Q: The target is a DUF2802 domain-containing protein from Mycobacteriaceae: MDRKTRTDNADAERELANMADGVILTRALAGVAEVQVWKLETLSAAGDDIDDHERVEASAELTMSLCTYSKQVKQMVDSGQSLADIAHLTGLEVDELRLAVSYAP

The starting binder is a nanobody: QLQLVESGGGLVQPGGSLRLSCEASGFTIGYKRMYWYRQAPGKQRELVAMISKFGFTPYADSVKGRFTISRDNAKNTVYLQMNSLRPEDTAIYYCVTDDTPSVGGPKYWGKGTPVTVSS

In silico complex, binder last:
């Protein structure tokens, strides 16, 4: 394998690793938004009033976080990665990744 | 017609286990936030567990470490595995969903399945 082919392969591997890191990060951010949702839903179930501003903010944060995560997963699929490849690279479950791709616009 | 049908409830001794199932029809559970609620006689409803769209699974403190929520998208079914059951877990258990990303909005309820934990 010549020097140019090795450099191109290293660049491609770096790009793939960067995309996988983006999936992991955006998923973690969606998880933070879901913690807030759990807290507010727990208060609602107990009969506590939820401030309208907090409710709208939590819903907006969750929407944005889920969309961003789903787009990151879809970007890897569009680059030619199978869901199994993405699962291997990110440590996530194939079933979750399948749902993420289905949600993306 | 949209339906949530719970099953698997019954009478069990303290320390025992039960697995509740909730089969959905008329919609696909894979993109929905799914919940288990319970209500004991004379008490307020309690949110017990949630499984989010992407697999986040928080629990009420009263059941942490003993209960596990999961789903099987192929069977369009959500489960609640209940271990180390205690008399205070006695309640009607309800499968519930809403429209993600809605927070505090309308919920869609199953009919419930009774669980009794007694000697």
């Amino acid at each position: 394998m010549d020097r140019k082919t090795r450099t191109d392969n290293a660049d491609a591997e770096r790009e793939l690793a960067n995309m996988a890191d983006g999936v992991i990060l955006t998923r973690a951010l969606a998880g933070v938004a879901e913690v807030q949702v759990w807290k507010l839903e727990t208060l609602s179930a107990a009969g506590d009033d939820i401030d309208d501003h907090e409710r709208v903010e939590a819903s907006a944060e969750l929407t944005m976080s889920l969309c961003t995560y789903s787009k990151q997963v879809k970007q890897m699929v569009d680059s030619g990665q199978s869901l199994a490849d993405i699962a291997h690279l990110t440590g996530l479950e194939v079933d979750e990744l399948r749902l993420a791709v289905s949600y993306a616009p | 017609q949209l339906q949530l049908v719970e099953s698997g409830g019954g009478l069990v001794q303290p320390g025992g286990s039960l697995r509740l199932s909730c089969e959905a029809s008329g919609f696909t559970i894979g993109y929905k936030r799914m919940y288990w609620y319970r209500q004991a006689p004379g008490k307020q409803r309690e949110l017990v567990a949630m499984i989010s769209k992407f697999g986040f699974t928080p629990y009420a403190d009263s059941v942490k470490g003993r209960f596990t929520i999961s789903r099987d998208n192929a069977k369009n079914t959500v489960y609640l595995q209940m271990n180390s059951l205690r008399p205070e877990d006695t309640a009607i258990y309800y499968c519930v969903t809403d429209d993600t990303p809605s927070v505090g909005g309308p919920k869609y309820w199953g009919k419930g399945t009774p669980v009794t934990v007694s000697s």

Where does it sit?

A: On target helices that mix hydrophobic residues, including Val37, Trp38, Leu66 and Tyr69, with charged ones such as Glu34, Glu41 and Arg55. All structures and binding effects here are computed, not measured. Numbering is sequential along each chain, not by an antibody scheme.

Q: What does F56Y do in CDR2?

A: Binder Phe56 rests against target Glu34 and Val35. The mutation is predicted to be harmless but no improvement, so it is not kept. Tyrosine touches the same residues, and its hydroxyl apparently adds little.

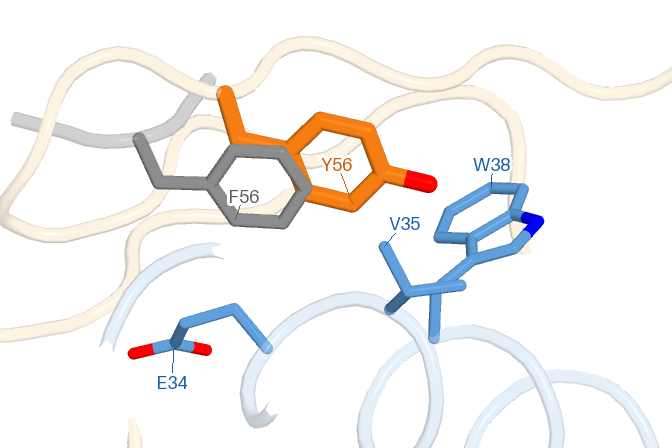
F56Y beside target Glu34, Val35 and Trp38, with the old side chain gray, the new one orange and target residues blue. Throughout, dashed lines are the polar contacts of just the one model drawn; the text follows the consensus of the predictions, so the two can differ.

Q: And F54Q/F56R?

A: This also replaces binder Phe54, which nestles among target Leu66, Tyr69, Glu96, Leu99 and Ala100. The pair is predicted to weaken binding greatly, and no reliable pose emerges. Losing hydrophobic packing is a plausible cause, though this step cannot separate the mutations.

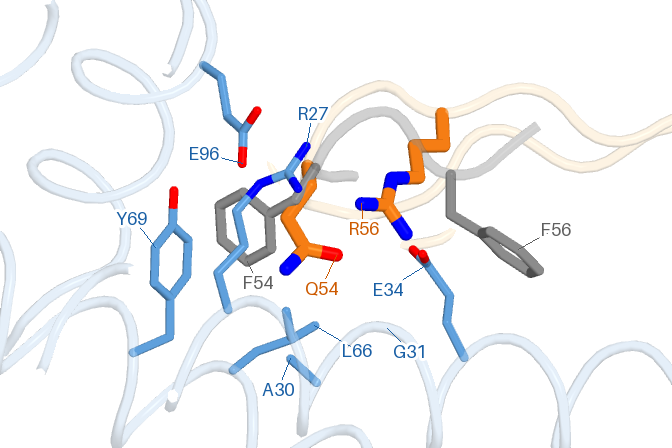
F54Q/F56R with target residues including Glu34, Leu66 and Tyr69.

Q: What about F54K alone?

A: Exchanging that same ring for lysine is predicted to be very damaging. The binder cannot be placed with confidence, but a charged group probably suits this largely hydrophobic patch poorly, even with target Glu96 nearby.

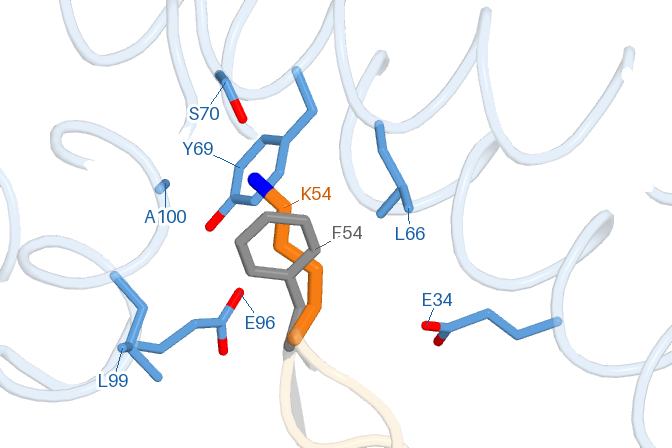
F54K laid onto the earlier pose, near target Leu66, Tyr69 and Glu96.

Q: How does F56W fare?

A: Enlarging the ring that lies on target Glu34 and Val35 is predicted to be tolerated, without gain. Tryptophan also reaches target Trp38, and binder Val103 adds a backbone hydrogen bond to target Ser59, so extra contacts need not mean a better design.

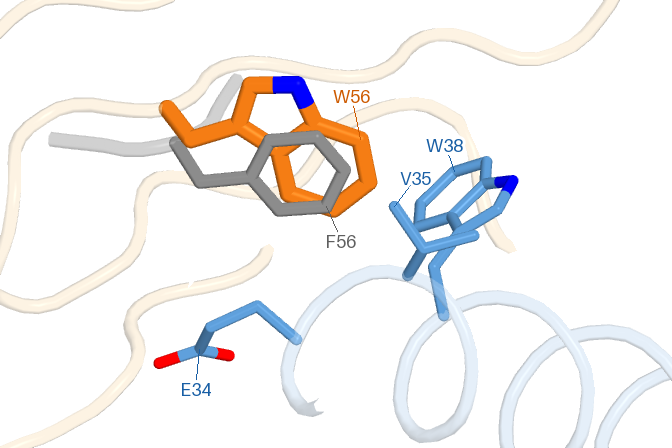
F56W beside target Glu34, Val35 and Trp38.

Q: What about S102R in CDR3?

A: Binder Ser102 only grazes target Glu41 and Ser59. The mutation is predicted to be neutral. Arginine merely brushes Ser59, apparently finding no partner for its charge.

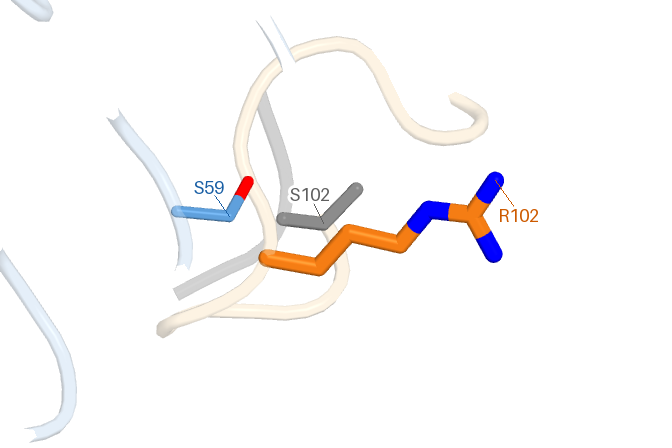
S102R near target Ser59.

Q: And S52R/Y59G?

A: Binder Ser52 hydrogen-bonds to target Glu34, while binder Tyr59 hardly meets target Trp38. Together the mutations are predicted to be very harmful, leaving no trustworthy pose. Arginine may be too bulky there, or glycine may loosen the strand, or both.

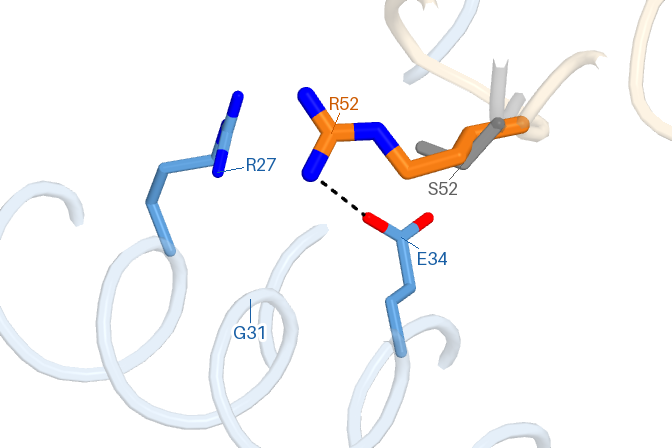
S52R with target Arg27, Gly31 and Glu34.

Q: What happens with Y35W in CDR1?

A: Binder Tyr35 lies against target Glu41. Tryptophan is predicted to weaken binding sharply. There is no dependable pose to inspect, but its wider double ring may not fit.

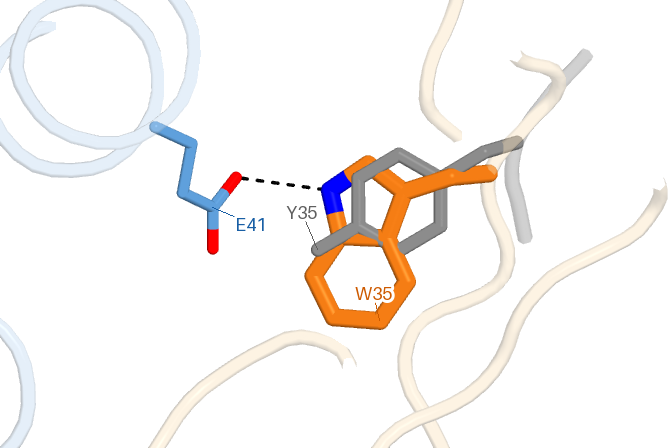
Y35W beside target Glu41.

Q: And F56G?

A: This removes the side chain touching target Glu34 and Val35, and is predicted to be harmless. Glycine makes no lasting contact, while binder Arg33 gains a salt bridge to target Glu34 and binder Lys53 shifts from target Tyr103 to Glu96. The ring seems dispensable, but the start remains the best design so far.

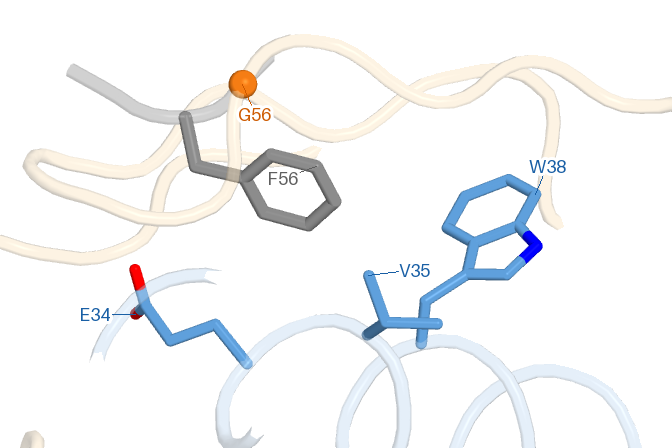
F56G near target Glu34, Val35 and Trp38.

Q: What does Y35H do?

A: It puts a smaller ring where tyrosine meets target Glu41. This is predicted to be helpful, and it becomes the best design so far. His35 itself holds no steady contact, but binder Leu47 reaches target Thr42. Binder Val103 trades packing on target Ala58 and Ser59 for contact with Glu41 and a backbone hydrogen bond to Ser59. Less bulk may let the binder settle differently, consistent with the tryptophan result.

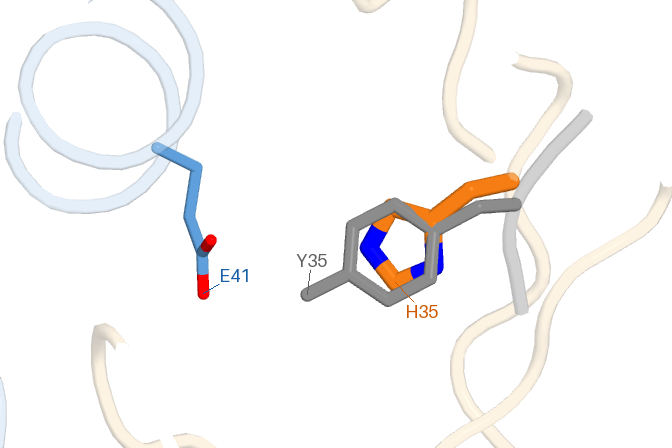
Y35H beside target Glu41.

Q: With His35 in place, what about F54L/S102R?

A: Binder Phe54 occupies its hydrophobic patch, now with a backbone hydrogen bond to target Arg27, and binder Ser102 remains peripheral. The pair is predicted to weaken binding. Leu54 keeps target Leu66 and Tyr69 but shifts toward Ala30 and Glu34, its backbone bonding to Glu34 instead. Arg102 leans on target Ser59. Since S102R alone looks neutral in the starting design, leucine is the likelier cause.

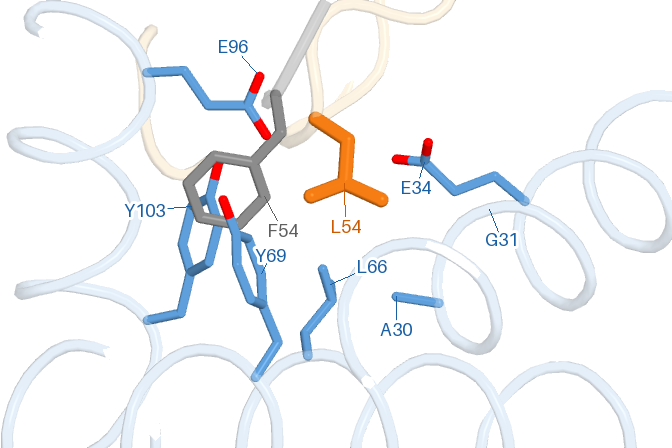
F54L among target Ala30, Glu34, Leu66 and Tyr69.

Q: And P101Y/K107Y?

A: Binder Pro101 touches target Leu62, and binder Lys107 forms a salt bridge with target Glu41. This step is predicted to be highly damaging. Tyr101 finds no stable partner, Tyr107 touches and hydrogen-bonds to Glu41, and binder Val103 loses target Glu41 and Arg55. The missing charge pair may matter, though neither mutation is isolated.

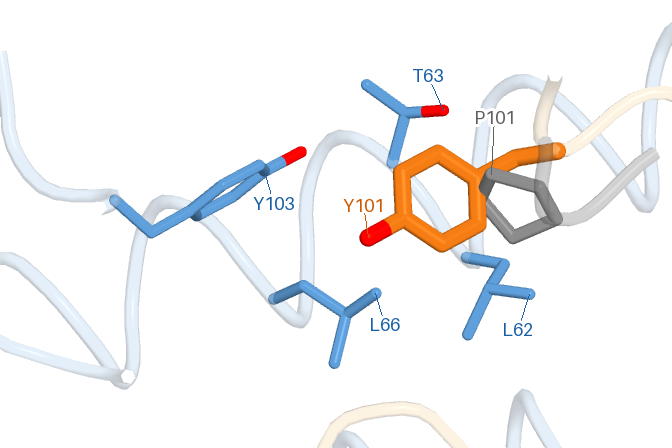
P101Y with target Leu62, Thr63, Leu66 and Tyr103.

Q: How about S102V?

A: The serine is still only skimming target Glu41 and Ser59. Valine is predicted to be tolerated, with no advantage, and is not kept. Like arginine alone, it scarcely reaches Ser59, suggesting this position contributes little.

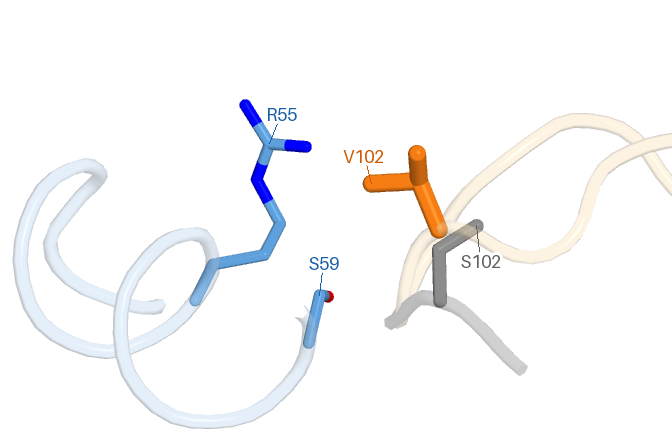
S102V near target Arg55 and Ser59.

Q: What does F54I/G104L do?

A: Binder Phe54 sits by target Leu66 and Tyr69, while binder Gly104 offers only a backbone hydrogen bond to target Glu41. The pair is predicted to strengthen binding and joins Y35H in the best design so far. Both backbone bonds, to target Arg27 and Glu41, survive. Ile54 contacts target Ala30, Glu34 and Tyr69, and Leu104 reaches target Glu41, Ser44, Ile50 and Arg55. Leucine plausibly fills space that glycine leaves empty, but the credit belongs to the pair.

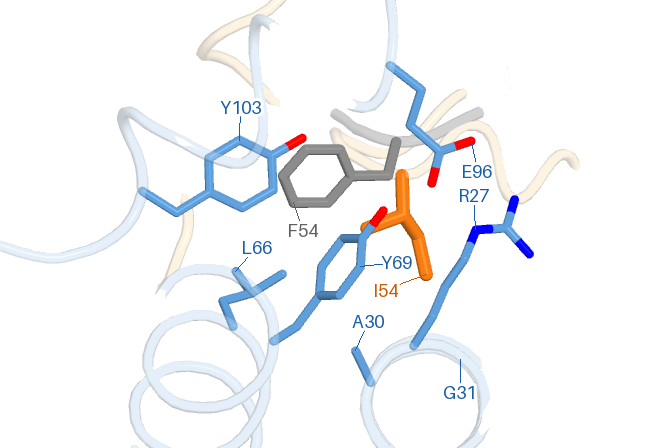
F54I with target residues including Arg27, Ala30 and Tyr69.

Q: From there, what about L104H?

A: Replacing the leucine lodged among those four target residues is predicted to be very harmful. No convincing pose results, but a polar, rigid ring probably cannot reproduce leucine's packing.

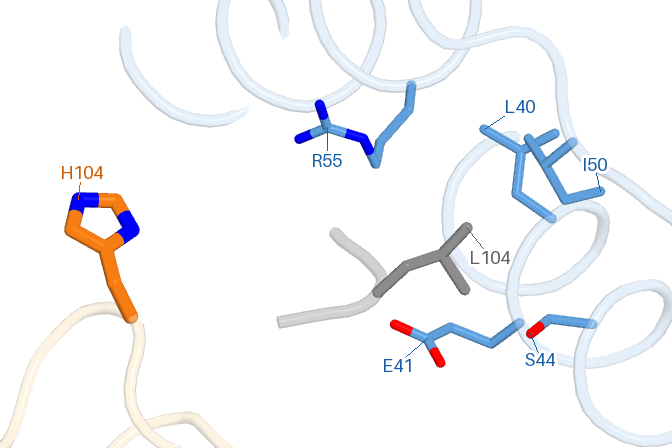
L104H laid onto the earlier pose, near target Leu40, Glu41, Ile50 and Arg55.

Q: And P101T?

A: Binder Pro101 now rests on target Leu62 and Thr63. Threonine is predicted to be advantageous and is carried forward. It has no steady target contact, so direct packing does not explain the gain. Elsewhere, binder Arg33 leaves target Val37 for a salt bridge with Glu34, and binder His35 hydrogen-bonds to target Glu41, although binder Ser52 loses its bond to Glu34. Removing proline's backbone constraint may allow this rearrangement.

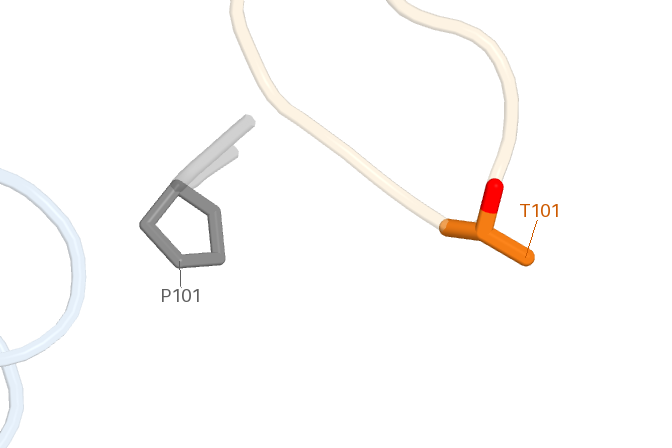
P101T with the old binder laid onto the new pose and no target residue close enough to draw.

Q: What happens with I54N?

A: Binder Ile54 touches target Ala30 and Tyr69, its backbone bonded to Arg27. Asparagine is predicted to weaken binding severely, and the pose becomes uncertain. As with lysine, a polar group seems ill suited to this patch.

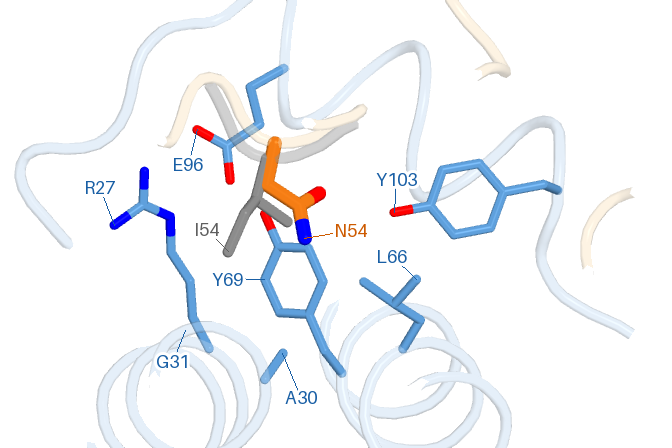
I54N laid onto the earlier pose, near target Arg27, Ala30 and Tyr69.

Q: And L104Y?

A: Binder Leu104 now sits among target Val37, Leu40, Glu41 and Arg55. The mutation is predicted to be harmful. Tyrosine touches target Val56 instead, while binder Tyr31 loses target Ser102 and binder His35 stops packing against Glu41. The ring probably cannot fit where leucine does.

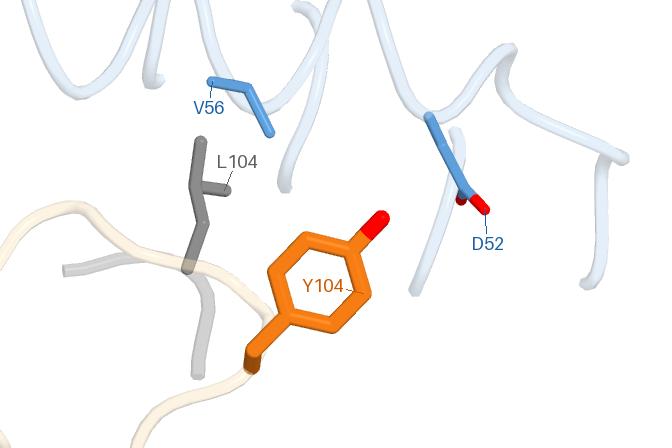
L104Y near target Asp52 and Val56, with the old binder laid onto the new pose.

Q: Which design comes out best overall?

A: Y35H/F54I/P101T/G104L, which has a confidently modelled interface and is predicted to bind far better than the start: QLQLVESGGGLVQPGGSLRLSCEASGFTIGYKRMHWYRQAPGKQRELVAMISKIGFTPYADSVKGRFTISRDNAKNTVYLQMNSLRPEDTAIYYCVTDDTTSVLGPKYWGKGTPVTVSS

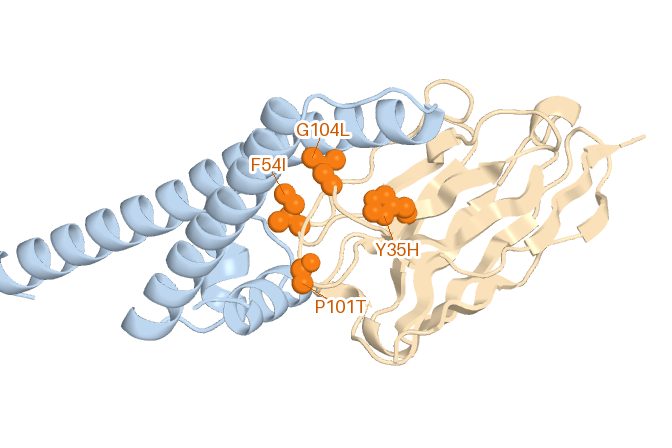
The final complex, with the target pale blue, the binder pale orange and side chains that differ from the start as orange spheres.

Q: So what does this target want from a binder?

A: The predictions favor hydrophobic side chains at two binder positions: isoleucine or phenylalanine at 54, against target Tyr69, and leucine at 104, by target Val37 and Leu40. Shape seems to matter too, since the variant with leucine at 54 fares worse. They also favor histidine over larger rings at 35, and threonine over proline at 101.

In the final model, binder Arg33 pairs with target Glu34 and Glu41, and binder Lys107 with Glu41, while binder Leu47, Met50 and Pro58 cover target Trp38. None of these is varied alone, so their importance is inferred. Binder positions 56 and 102 accept each single mutation tried, without benefit.

The predictions argue against polar or charged residues at binder position 54, histidine or tyrosine at 104, tryptophan at 35, and the pairs S52R/Y59G and P101Y/K107Y.